# Side-chain replacements in a minibinder for a DUF4062 domain-containing protein

The target was a DUF4062 domain-containing protein.

Target sequence: MRHIRIFISSVQKELAEERRVIRDYVRRDALLHQFFDVFLFEDLPASDRRTDDVYLEEVGRCSIYMGILGNEYGSTDSTGLSPTEREFDHATAYGKTRLIFVKGTEDGGRDPKMMALIHKAGGQLIR

Starting binder sequence: MSEEELRRLGRAAKRYLYSYLIEMLEEWRREIEESRDEDDEDVEKELERIERVLEAIKEDEEQ

Binding was never measured, and all structures and effects described here were computed.

1. Val53Thr, in the binder's second helix, left predicted binding essentially unchanged. Threonine resembles valine in shape and lay against target Phe35 just as valine had, so the added hydroxyl appeared to be tolerated. The starting design remained the parent sequence.

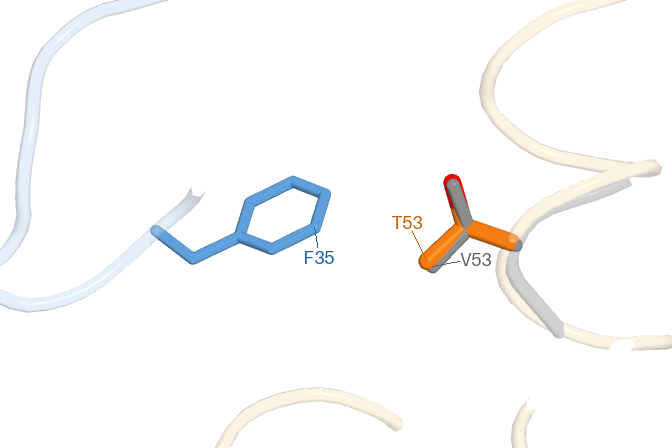
Val53Thr beside target Phe35, with the old side chain in gray, the new one in orange and the target in blue. The close-ups each come from a single predicted structure, whose polar contacts are dashed; the text goes by what most predictions agree on, which may be fewer bonds.

2. Tyr18His, Tyr20Asn and Arg49Tyr together sharply reduced predicted binding, and no reliable complex was obtained. In the parent sequence, Tyr18 covered target Leu31 and Leu32, Tyr20 met target Ile4, Phe36, Ile64 and Thr97, and Arg49 only grazed the target. Smaller, more polar side chains probably suited these largely hydrophobic patches poorly, although no replacement was isolated.

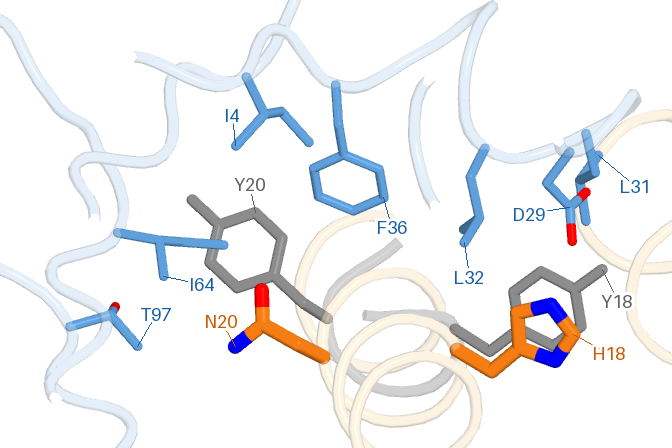
Tyr20Asn and Tyr18His with target Ile4, Leu31, Leu32, Phe36 and Ile64.

3. Tyr16Pro, in the first helix, improved predicted binding. Tyrosine had contacted target Leu99 and Phe101 and hydrogen-bonded to Gln124, whereas proline kept only Leu99. Elsewhere, the backbone of binder Met1 gained a hydrogen bond to target Glu17, while other packing was lost. These contacts did not explain the gain, particularly as proline usually strains a helix. This candidate became the parent sequence.

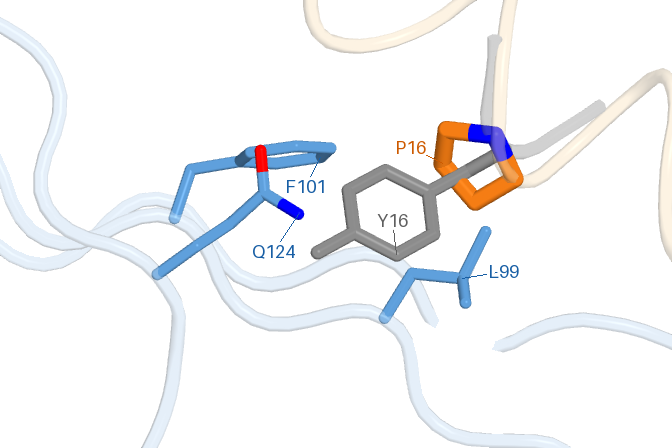
Tyr16Pro with target Leu99, Phe101 and Gln124.

4. Combining Leu9Arg, Arg11Val and Lys14Met was strongly disfavored by the calculation, which could not place the binder with confidence. Leu9 had rested on target Glu18, Ile22 and Ile126, Arg11 had brushed target Tyr25, and Lys14 had contacted Tyr25 and Leu32 while forming a salt bridge with target Asp29. Placing a charge against the isoleucines or removing the salt bridge could each have contributed.

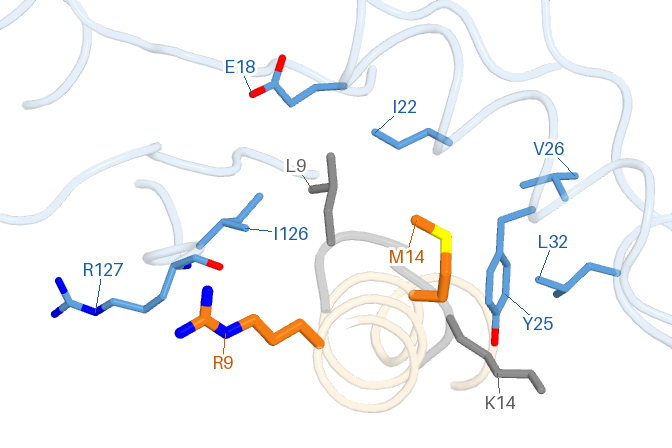
Lys14Met and Leu9Arg with target Glu18, Ile22, Tyr25, Leu32 and Ile126.

5. Leu17Gln alone was expected to hurt binding severely and gave no dependable binding arrangement. Leucine had occupied a hydrophobic pocket formed by target Ile6, Leu32, Phe36 and Met66. A glutamine amide would probably have shed water there without finding hydrogen-bond partners, a costly exchange.

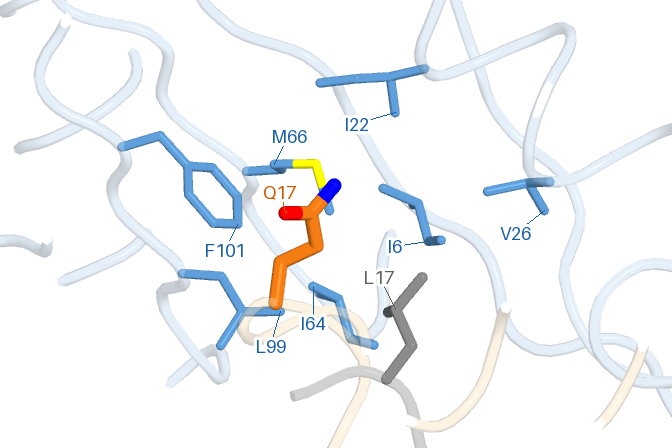
Leu17Gln laid onto the earlier design's pose, with target Ile6, Ile22, Val26 and Met66.

6. Predicted binding improved with Ala12Lys, Ser19Leu and Met24Glu. Where alanine had made only glancing contact, Lys12 reached target Ile126 and hydrogen-bonded to the backbone of target Arg127. Position 19 stayed clear of the target, and Glu24 merely skimmed target Met1 and Ile4. Lysine's reach was a plausible explanation but was not tested separately. All three replacements entered the parent sequence.

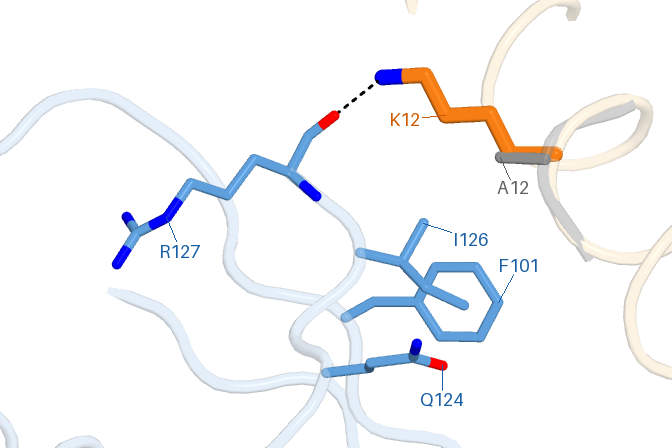
Ala12Lys with target Phe101, Gln124, Ile126 and Arg127.

7. The calculation heavily disfavored Lys14Tyr. Tyrosine preserved the contact with target Tyr25 and added one with Leu32, but the salt bridge to target Asp29 disappeared. A positive charge near this aspartate was apparently worth more than additional aromatic packing, and lysine was retained.

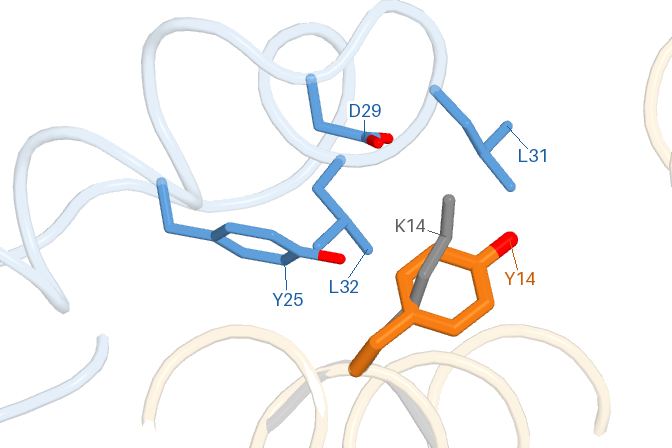
Lys14Tyr with target Tyr25, Asp29, Leu31 and Leu32.

8. Gly10Gln with Ala13Val was favored by the calculation. Both original residues were small and scarcely reached the target. Gln10 now lay against target Tyr25, and Val13 against target Ile22 and Phe101, while binder Leu9 exchanged Phe101 for Val21. The larger side chains probably filled unused space, although their contributions could not be separated. Both joined the parent sequence.

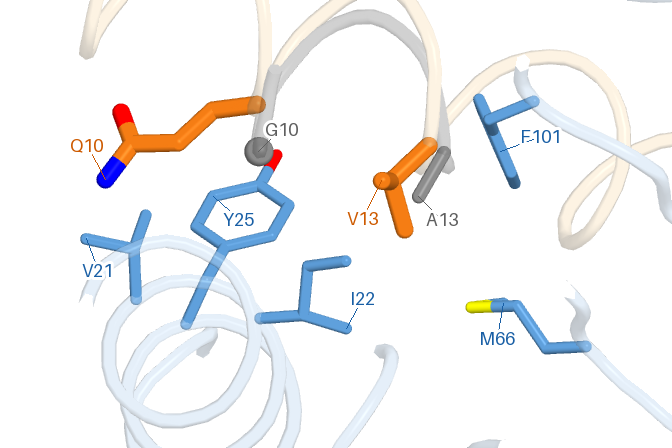
Ala13Val and Gly10Gln with target Val21, Ile22, Tyr25 and Phe101.

9. Met1Tyr and Leu9Tyr reduced predicted binding substantially. At the binder's N-terminus, Tyr1 hydrogen-bonded to target Glu18 but lost methionine's packing and backbone hydrogen bond with Glu17. Tyr9 met the same target residues as leucine: Glu18, Val21 and Ile22. The ring may have fitted less well, or the lost Glu17 interactions may have mattered.

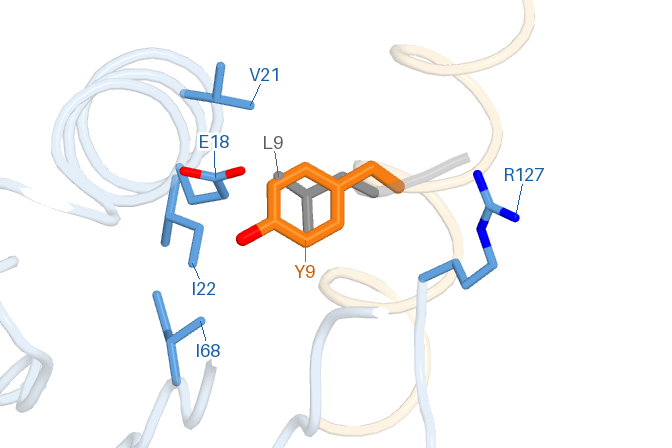
Leu9Tyr with target Glu18, Val21 and Ile22.

10. Leu6Lys made no appreciable difference to predicted binding. Both side chains contacted target Val21, presumably because lysine's hydrocarbon stem could stand in for leucine while its charge stayed in water. The parent sequence kept leucine.

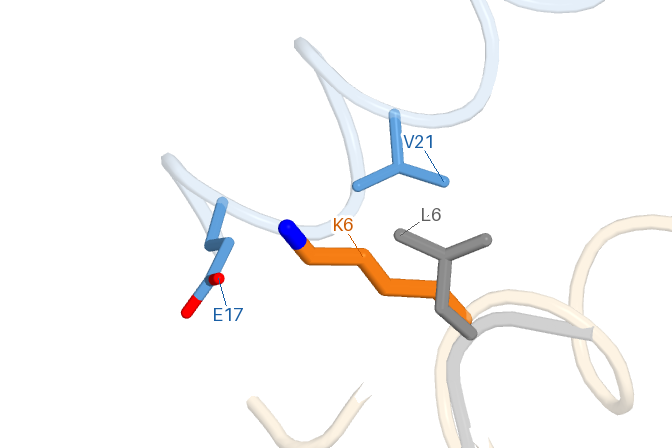
Leu6Lys with target Glu17 and Val21.

11. With Glu24Phe, predicted binding was about the same. Glutamate had hardly engaged the target, whereas phenylalanine settled against target Arg2 and Ile4. Nearby, binder Arg49 gained contact with target Met1 and binder Leu25 lost it. The added packing brought no evident benefit and was not carried forward.

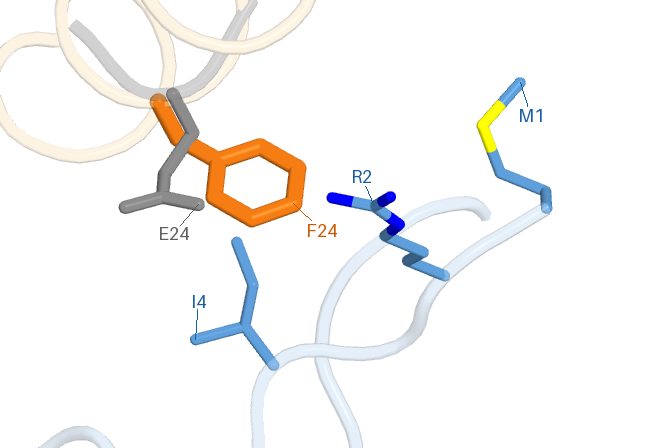
Glu24Phe with target Met1, Arg2 and Ile4.

12. Leu17Tyr caused a large reduction in predicted binding. Tyrosine kept target Ile6 and Phe36, lost Leu32, and extended to Ile64, Met66 and Leu99 in the target's strands. Despite this wider contact, the ring may have crowded the pocket or buried its hydroxyl. As with glutamine, a polar group seemed unsuited to this site.

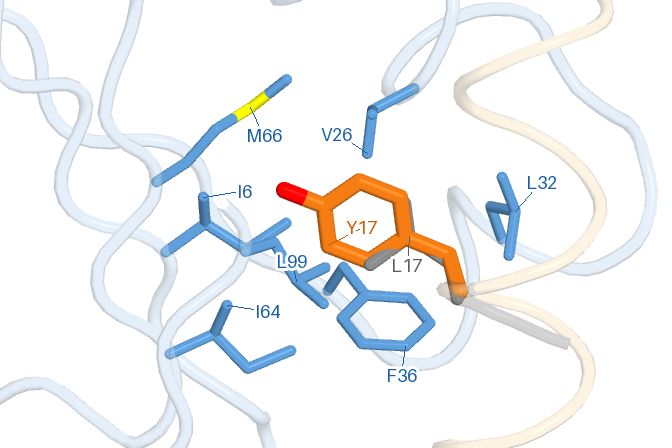
Leu17Tyr with target Ile6, Leu32, Phe36, Ile64, Met66 and Leu99.

13. Lys14Glu was expected to hurt binding. In this parent sequence, lysine packed against and hydrogen-bonded to target Tyr25, with no salt bridge evident. Glutamate maintained both interactions but brought a negative charge close to target Asp29. Repulsion was the likely cause, consistent with a preference for positive charge here.

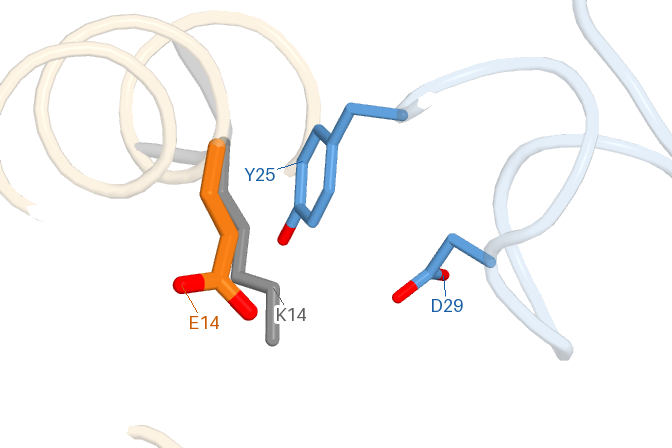
Lys14Glu with target Tyr25 and Asp29.

14. Glu26Leu, Trp28Glu and Arg49Phe had no clear net effect on predicted binding. Position 26 remained away from the target. Glu28 gave up tryptophan's contact with target Met1, while Phe49 reached that methionine and kept arginine's contact with target Phe35. The changes may have offset each other or simply mattered little, and none was adopted.

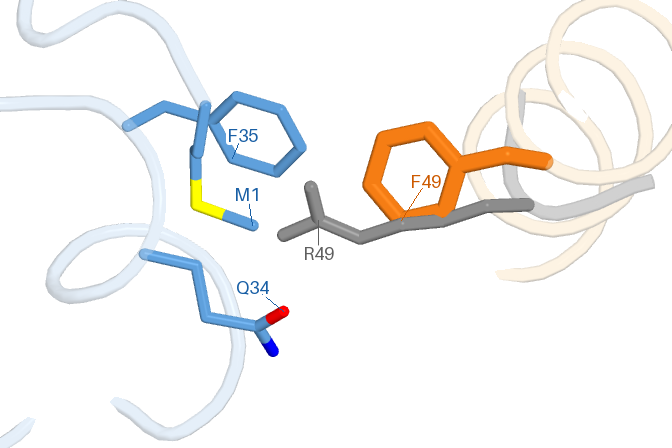
Arg49Phe with target Met1, Gln34 and Phe35.

15. Pairing Leu6Lys with Glu23Arg left predicted binding effectively unchanged. Lys6 again took over leucine's contact with target Val21, and neither residue at position 23 engaged the target consistently. That probably explained why the charge reversal was tolerated, in contrast to the one at position 14. The parent sequence was kept.

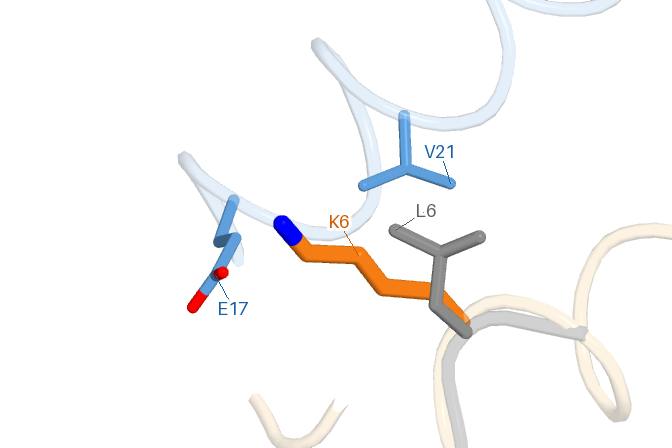
Leu6Lys with target Glu17 and Val21.

16. Leu9His together with Tyr20Met was strongly disfavored by the calculation. His9 lost leucine's contacts with target Val21 and Ile22 and only grazed Glu18. Met20 retained target Ile64 and Thr97 but, unlike tyrosine, missed Ile4. Hydrophobic coverage thus shrank at both positions, and either loss could have been responsible.

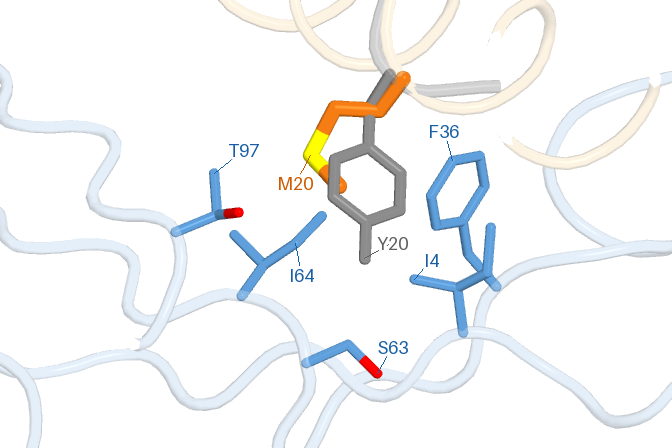
Tyr20Met with target Ile4, Phe36, Ile64 and Thr97.

17. Predicted binding held roughly steady with Tyr18Leu, Trp28Glu and Arg49Phe. Leu18 contacted target Leu31 instead of Leu32, which binder Lys14 picked up. Glu28 largely withdrew from target Met1, and Phe49 lay on target Phe35 as arginine had. Positions 18 and 28 therefore appeared not to require aromatic rings, at least in this combination, which was not carried forward.

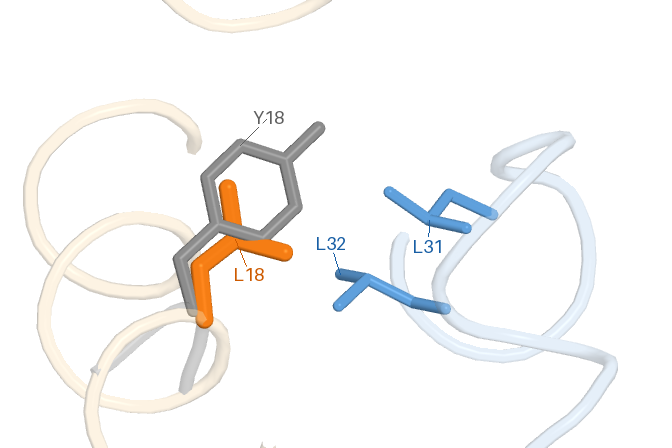
Tyr18Leu with target Leu31 and Leu32.

18. Gln10Glu, Leu21Gly and Ile57Gly were together expected to hurt binding considerably. Glu10 stayed on target Tyr25 and gained a salt bridge with target Arg28. However, Gly21 lost most of leucine's contact with target Phe35 and Phe36, and Gly57 most of isoleucine's with target Leu31. Lost packing, and glycine's tendency to destabilize helices, probably outweighed the new charge pair.

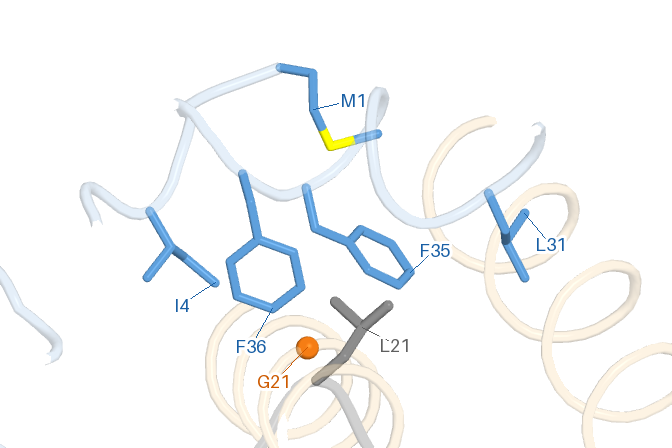
Leu21Gly with target Ile4, Leu31, Phe35 and Phe36.

19. Leu17Val, Leu21Phe and Leu25Lys greatly reduced predicted binding and left the binder's placement uncertain. In the parent sequence, Leu17 had contacted target Ile6, Leu32 and Phe36, Leu21 target Phe35 and Phe36, and Leu25 target Met1. Valine may have underfilled the pocket, phenylalanine may have crowded its neighbors, or lysine may have disturbed hydrophobic packing; the candidate did not distinguish these possibilities.

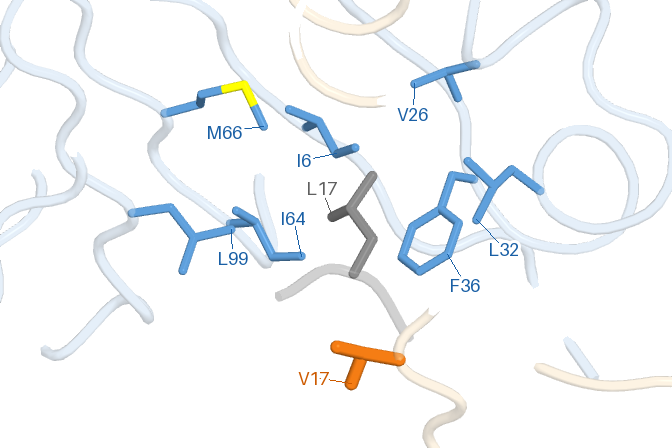
Leu17Val laid onto the earlier design's pose, with target Ile6, Leu32, Phe36 and Met66.

Candidate 8 was the best design overall, carrying Gly10Gln, Ala12Lys, Ala13Val, Tyr16Pro, Ser19Leu and Met24Glu. Its predicted binding was much improved over the starting design, and its interface was modelled with confidence.

Final binder sequence: MSEEELRRLQRKVKRPLYLYLIEELEEWRREIEESRDEDDEDVEKELERIERVLEAIKEDEEQ

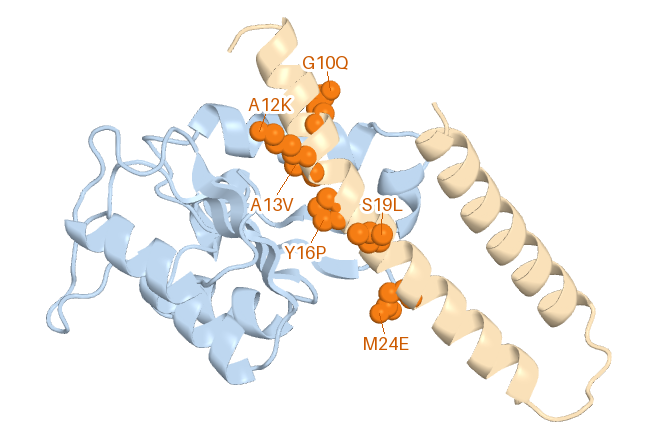
The final complex, with the target in pale blue, the binder in pale orange and side chains that differ from the start as orange spheres.

The predictions favored a binder whose first helix laid closely fitted hydrophobic side chains across the target's helices and strands. The clearest preference was for Leu17 against target Ile6, Leu32 and Phe36, where polar or bulkier replacements were heavily penalized. Leu9 on target Val21 and Ile22, Tyr20 on target Ile4 and Ile64, and Leu21 on target Phe35 and Phe36 also appeared worth preserving, although they were changed only in combinations.

Around this core, the calculation favored lysine at position 14, near target Tyr25 and Asp29, and compact Pro16 over tyrosine beside target Leu99. Gln10 on target Tyr25, Val13 on target Ile22 and Phe101, and Lys12 reaching the target's C-terminus belonged to favored combinations. Binder positions 6, 18, 23, 24, 26, 28, 49 and 53 tolerated some variation. The predictions argued against polar groups in the hydrophobic pocket, glycine in place of packing residues, loss of the positive charge near target Asp29, and bulk added merely to touch more of the target.